# Shaping a nanobody against MoaD

MoaD is a small bacterial protein that carries sulfur during molybdenum cofactor biosynthesis. The site considered here combined a nonpolar patch, built around a phenylalanine, with several arginines and glutamates.

Target sequence: MSVIVRIPTALRKITADQDRVPADGASLSQCIASLETSYPGLKERLCDEAGEIRRFVNVYVNGEDVRFLQGLATPLNDGDEVSIVPAVAGGRTAWP

Starting nanobody sequence: EVQLVESGGGLVQAGGSLRLSCVASGITSSLLAMAWYRQPPGNERDWVATIILDVTYYADSVKGRFTVSRDNAKNTLYLQMNSLEPEDTATYYCWDPDRDIWGQGTLVTVSS

This is the structural model for those sequences.
């Protein structure tokens, strides 16, 4: 499965300033592994040492938050758009 | 075990400056995201600023006056507060969102 991954500003130093990069995978976890192969250091920024998506990182597949799908096991199709978005607090006690 | 300790608070006149520090101890991996919150007397805790990797974010009320930085070699987060106003009076906390831990806070009092 060939997908496009949208890269937030905070990670663009790793992707050589690209805001969109191609990746491959039948699932989000495989997509992240494909990203790590192309851009070493990305997986560590997205996932913690237990392999879970970090609490300050949101991941969307075609606009839907993967925490409401299958998380890292979320299936991907050709042409899907995966967006990586930092969870920035907005000036209220919005964080858990 | 990870602990966060804030320091640098105190009494300052309006228009003055302070620099707060938050020292993280017991860290075995990089601190990727850290935040500053403040709790004015008798009010709820409000977000002030966040740093994620190398990118900083600020509440509208502090933009242009406050600057977040960090020194990864010292595991220390800084909050430079300039042009302080009485409304900035609060207990300031640092927070590690990945680990969901808070410091004990440092009091900042801004007198008119």
């Amino acid at each position: 499965m060939s997908v496009i991954v949208r890269i937030p500003t905070a990670l663009r130093k790793i992707t050589a300033d690209q805001d969109r990069v191609p990746a491959d995978g039948a699932s989000l976890s495989q997509c992240i592994a494909s990203l790590e192969t192309s851009y070493p250091g990305l997986k560590e920024r997205l996932c913690d040492e237990a392999g879970e998506i970090r609490r300050f990182v949101n991941v969307y597949v075609n606009g839907e938050d993967v925490r409401f799908l299958q998380g890292l096991a979320t299936p991907l199709n050709d042409g899907d758009e995966v967006s990586i978005v930092p969870a920035v607090a907005g000036g209220r006690t919005a964080w858990p | 075990e990870v602990q966060l300790v804030e320091s640098g608070g105190g009494l300052v006149q309006a228009g003055g400056s302070l620099r707060l520090s938050c020292v993280a101890s017991g860290i075995t991996s990089s601190l990727l995201a850290m935040a500053w919150y403040r709790q004015p007397p008798g009010n709820e805790r409000d977000w002030v600023a966040t740093i994620i990797l190398d990118v900083t974010y600020y509440a509208d009320s502090v933009k242009g006056r406050f600057t977040v930085s960090r020194d990864n070699a010292k595991n220390t987060l800084y909050l430079q507060m300039n042009s302080l106003e009485p409304e900035d009076t609060a207990t300031y906390y640092c927070w590690d969102p990945d680990r969901d831990i808070w410091g004990q806070g440092t009091l900042v009092t801004v007198s008119s």

All structures and outcomes here were computed, so experiments might tell a different story. Residues are numbered sequentially along each chain, without an antibody numbering scheme. Each mutant was made from and compared with the parent, meaning the best design up to that point.

## The CDR1 and CDR2 surface

L32M+I52L+Y57F was predicted to make no real difference. In CDR1, Met32 kept leucine's contacts with target Arg54 and Phe56 and added Glu44 and Arg45. In CDR2, Leu52 reached target Phe56 and Val88 as well as Pro86. However, binder residue 57 let go of target Val88, and binder Asp54 lost its salt bridge to target Lys13. Gains and losses may have cancelled, and the starting design remained the parent.

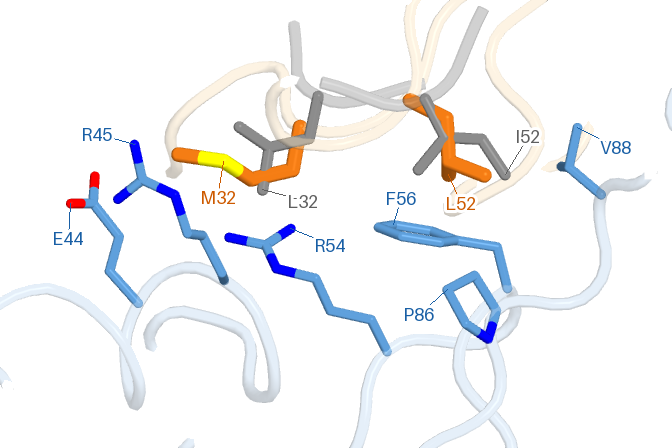
I52L and L32M near target Arg45, Arg54, Phe56 and Pro86, with old side chains in gray, new ones in orange and target residues in blue. The close-ups each come from a single predicted structure, whose polar contacts are dashed; the text goes by what most predictions agree on, which may be fewer bonds.

## CDR3 beside target Arg54, Arg55 and Phe56

After D98W, the binder was expected to hold the target far more loosely than the parent did. Binder Asp98 had formed a salt bridge with target Arg54, hydrogen-bonded to the Arg55 backbone and rested against Phe56. With tryptophan, no reliable binding arrangement emerged, plausibly because a bulky neutral ring cannot do a carboxylate's work.

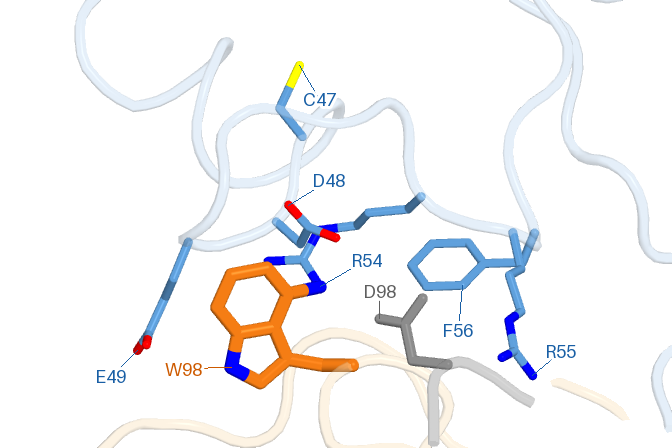
D98W beside target Arg54, Arg55 and Phe56.

P97Y was modeled next, and it appeared to enhance binding. Binder Pro97 had touched only target Trp95. Tyrosine kept that contact, added Arg55, Phe56 and Ala87, and made a hydrogen bond from its backbone to Arg55. Both the broad ring and the release of proline's backbone constraint may have helped. The nanobody shifted too, gaining CDR1 hydrogen bonds to target Glu44 and Glu49 while its Asp100 lost a salt bridge to target Arg55. This mutant became the parent.

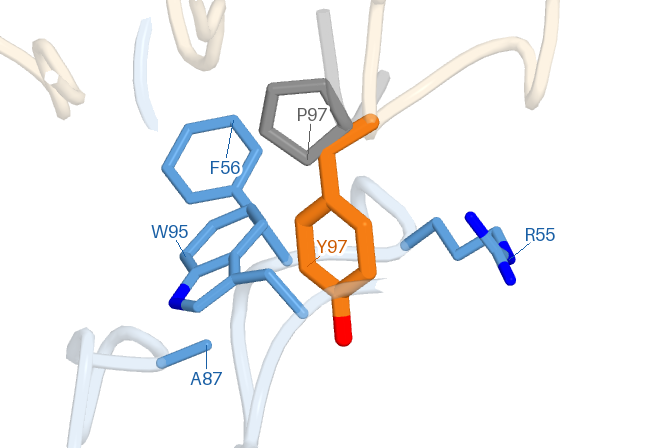
P97Y among target Arg55, Phe56, Ala87 and Trp95.

The binder was altered by D98G, and its predicted grip loosened sharply. Glycine only grazed target Arg55 and Phe56, with neither the salt bridge nor the hydrogen bond of aspartate. Neighboring binder Tyr97 also lost its hold on target Arg55. Since glycine adds no bulk, the result suggested that aspartate's own interactions mattered.

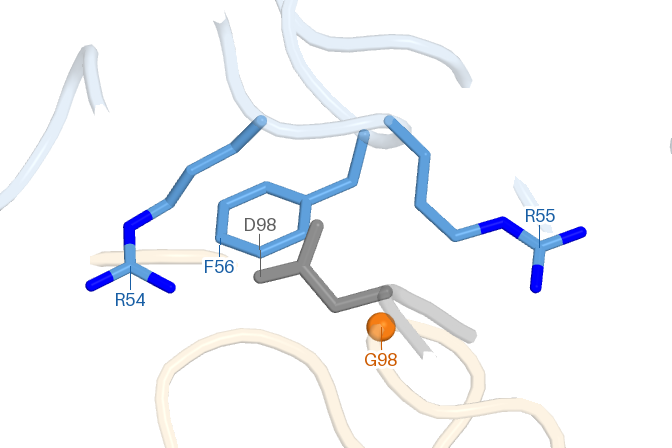
D98G next to target Arg54, Arg55 and Phe56.

## CDR1 and CDR2 around target Phe56

For L32F+L53Y, the computed call was better binding. Binder Phe32 retained leucine's contacts with target Arg45, Arg54 and Phe56 and added Glu44. Binder Tyr53 kept the packing against target Ala10, Leu11, Arg45, Phe56 and Pro86 and added a hydrogen bond to the Arg45 backbone. The salt bridge from binder Asp100 also returned. Aromatic rings may suit this mix of nonpolar groups and long charged side chains, though neither replacement could be credited alone. Both were carried forward.

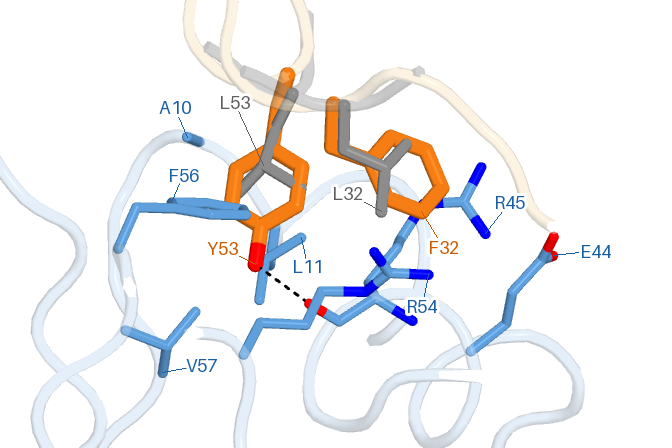
L53Y and L32F with target Ala10, Leu11, Glu44, Arg45, Arg54 and Phe56.

After A33I, the modeled hold was much looser than the parent's. Binder Ala33 had touched target Phe56, and isoleucine also reached Val88 and Trp95. But the nanobody moved, and its residues 52, 53 and 97 each gave up a contact. The branched side chain probably needed more room than this spot offered.

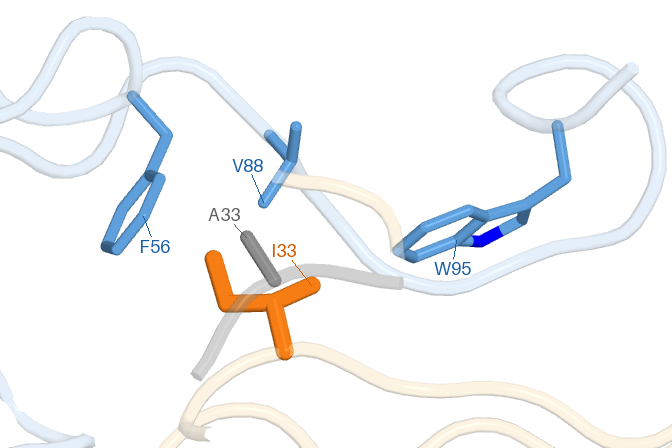
A33I against target Phe56, Val88 and Trp95.

## The CDR3 acids and nearby loops

Modeling D98R suggested severely impaired binding, and no dependable complex was found. Where aspartate had paired with target Arg54 and bonded to the Arg55 backbone, the replacement would put a long, positive side chain beside two arginines. Repulsion likely compounded the loss of the acid.

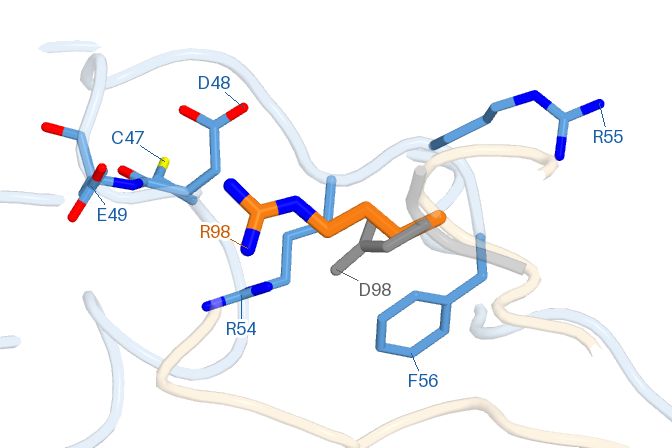
D98R laid onto the parent's pose, near target Arg54, Arg55 and Phe56.

The binder received V55T+D98E, which greatly loosened its predicted grip. In CDR2, Thr55 only brushed target Ala10, where valine had packed. Binder Glu98 preserved the salt bridge to target Arg54 but lost the hydrogen bond to the Arg55 backbone. Glutamate's extra carbon may have misplaced the carboxylate, although the threonine could share the blame.

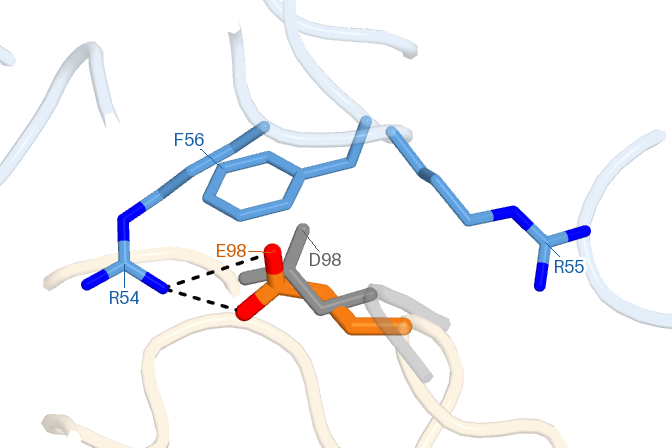
D98E alongside target Arg54, Arg55 and Phe56.

For D98W+D100Y, the prediction was far worse binding. Aromatics replaced the acids that had paired with target Arg54 and Arg55, and the nanobody could not be placed with confidence. D98W had already done this by itself in the starting design, so little could be learned about binder position 100.

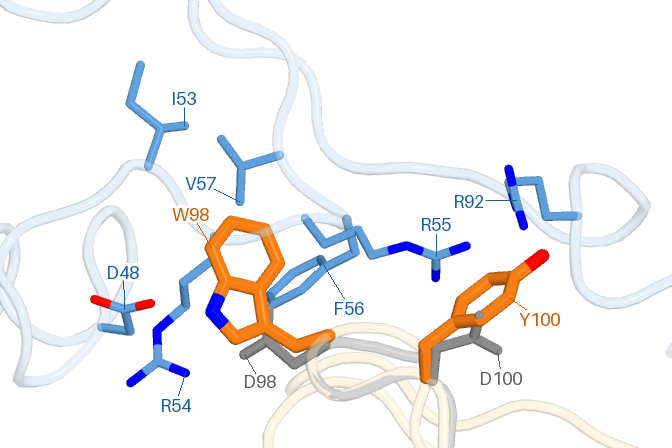
D98W and D100Y overlaid on the parent's pose, near target Arg54, Arg55, Phe56 and Arg92.

## From target Glu49 to Pro86 and Val88

After T28R+I52L+D100E, the binder was predicted to hold on more tightly than the parent. In CDR1, Arg28 turned threonine's hydrogen bond with target Glu49 into a salt bridge. Binder Leu52 added target Ala10 and Pro86 to isoleucine's Phe56 and Val88, while binder Glu100 maintained the salt bridge to target Arg55.

Together these apparently outweighed some losses, including the backbone hydrogen bond from binder Tyr97. Charge pairing and a closer nonpolar fit were both plausible contributors, and all three replacements passed into the new parent.

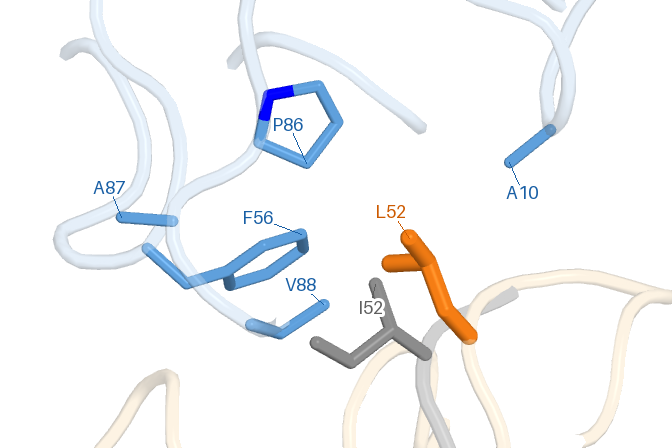
I52L among target Ala10, Phe56, Pro86 and Val88.

S29T+Y53R, when modeled, appeared to impair binding badly, leaving no trustworthy placement. Binder Ser29 had only skimmed target Glu49 and Arg54, whereas binder Tyr53 had been lodged against target Ala10, Leu11, Arg45 and Phe56. A positive charge in that largely nonpolar spot, beside an arginine, seemed the likelier cause.

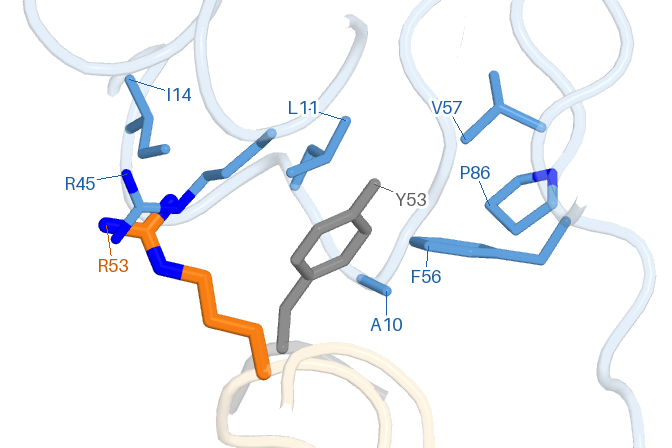
Y53R superimposed on the parent's pose, near target Ala10, Leu11, Arg45 and Phe56.

The binder was changed by L52Y, and its computed grip became much weaker. Tyrosine kept leucine's contacts with target Ala10, Phe56 and Pro86 but lost Val88. Binder Asp98 also lost its hydrogen bond to the target backbone, suggesting that the larger side chain disturbed the fit beyond its own surroundings.

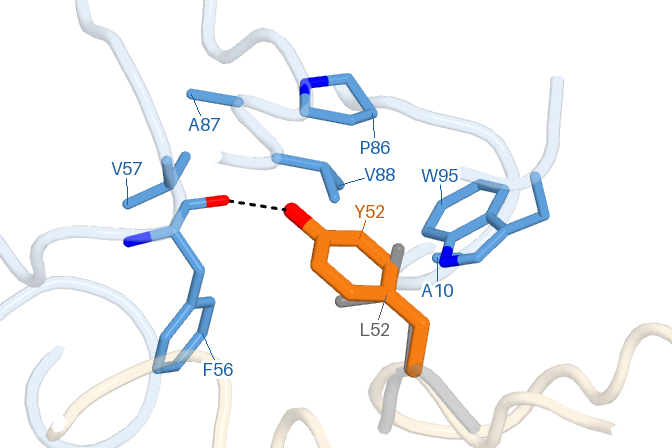
L52Y with target Ala10, Phe56, Pro86 and Val88.

For F32Y+Y53R+Y97S, the modeled verdict was far worse, and the nanobody sat differently on the target. Binder residue 32 left the area around target Phe56 for Val88, and binder Arg53 found no lasting partner. Binder Ser97 hydrogen-bonded to target Tyr60 and Arg67 instead of packing on Phe56, Val88 and Trp95. Changing three aromatic contacts at once probably removed too much support for the original arrangement.

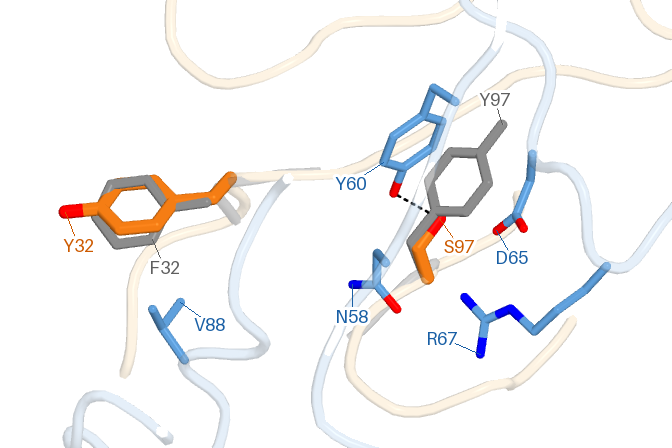
Y97S and F32Y, with the old binder laid onto the new pose, near target Tyr60, Arg67 and Val88.

After L52F, the expected hold was far looser than the parent's. Phenylalanine touched the same target residues as leucine, while binder Tyr97 lost contact with target Phe56. The contacts alone did not explain so large a drop. Taken with L52Y, it suggested that a rigid ring fitted poorly here, with or without a hydroxyl.

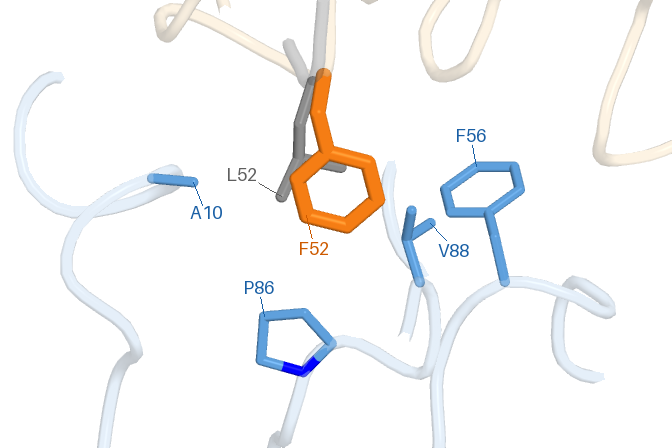
L52F facing target Ala10, Phe56, Pro86 and Val88.

## Target Glu49 and the Ala10 helix

The model of R28K+Y53R+V55L pointed to greatly impaired binding and gave no convincing complex. In principle, lysine could still pair with target Glu49, and leucine could still cover target Ala10. Suspicion therefore fell again on losing the ring and hydrogen bond of binder Tyr53, though Y53R was never tested alone.

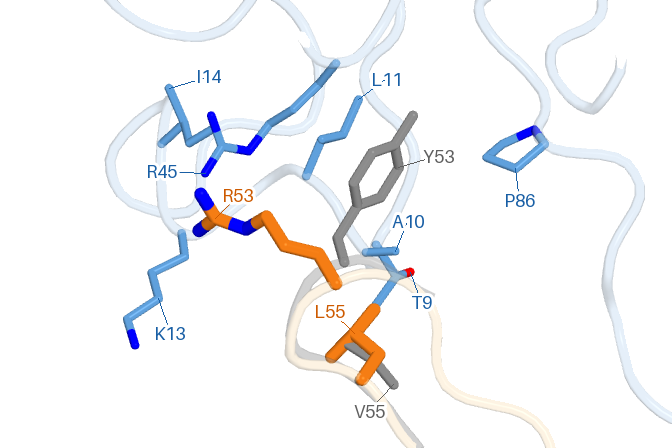
Y53R and V55L placed on the parent's pose, near target Ala10, Leu11, Lys13 and Arg45.

The binder was altered by S29R, and its predicted grip stayed about the same. Serine had scarcely reached target Glu49 and Arg54, and arginine made only glancing contact with Glu49. Binder Ser30 gained a hydrogen bond to target Arg54 without evident benefit. Position 29 seemed too peripheral for its new charge to count, and the parent was kept.

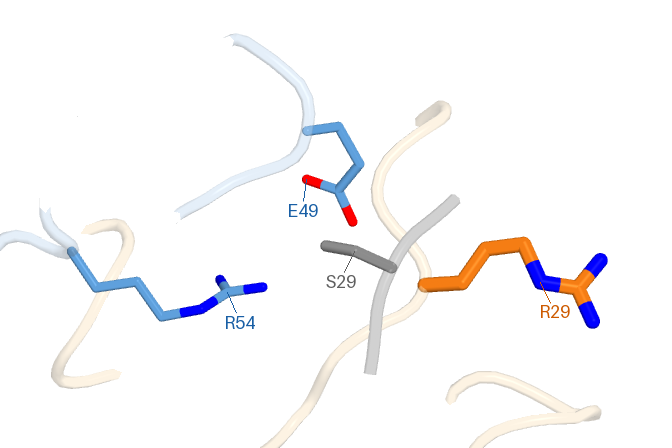
S29R near target Glu49 and Arg54.

For R28H+T50K+Y53V, the computed call was far worse. Binder His28 lost the salt bridge to target Glu49, and binder Val53 kept tyrosine's packing partners but not its hydrogen bond. In CDR2, Lys50 went from threonine's simple contact with target Val88 to bonding with the Val88 and Gly91 backbones and touching target Trp95. Those gains apparently could not compensate, especially as binder Leu52 came away from target Ala10, Phe56 and Pro86.

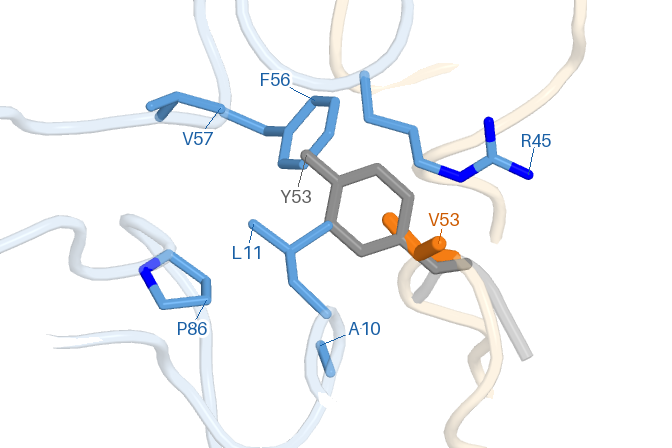
Y53V beside target Ala10, Leu11, Arg45 and Phe56.

## The whole interface

The best design carried T28R+L32F+I52L+L53Y+P97Y+D100E. It was predicted to bind far better than the starting nanobody, with a confidently modeled interface.

Final sequence: EVQLVESGGGLVQAGGSLRLSCVASGIRSSLFAMAWYRQPPGNERDWVATILYDVTYYADSVKGRFTVSRDNAKNTLYLQMNSLEPEDTATYYCWDYDREIWGQGTLVTVSS

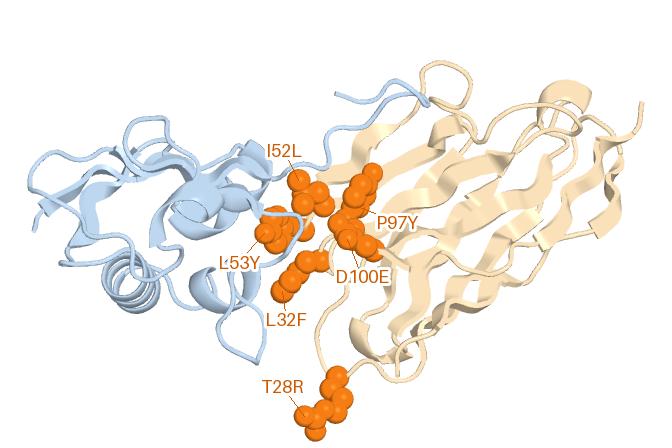
The final complex, with the target in pale blue, the binder in pale orange and side chains that differ from the start as orange spheres.

The predictions favored a binder that surrounded target Phe56 with side chains of well-matched size: aromatics at binder positions 32, 53 and 97, a small alanine at 33 and an aliphatic leucine at 52. Tyrosine at 53 also supplied a hydrogen bond to the target backbone. Of the retained replacements, only P97Y showed a predicted benefit on its own.

Around that core, the predictions favored complementary charges. Binder Asp98 had the strongest support, engaging both target Arg54 and the Arg55 backbone, and every mutant that replaced it fared far worse. An acid at binder position 100 paired with target Arg55, and an arginine at binder position 28 paired with target Glu49.

The models argued against extra bulk at binder position 33, rings at 52, giving up aspartate at 98 and, less certainly, arginine at 53. New contacts were no guarantee of tighter predicted binding when they came at the expense of the fit around target Phe56.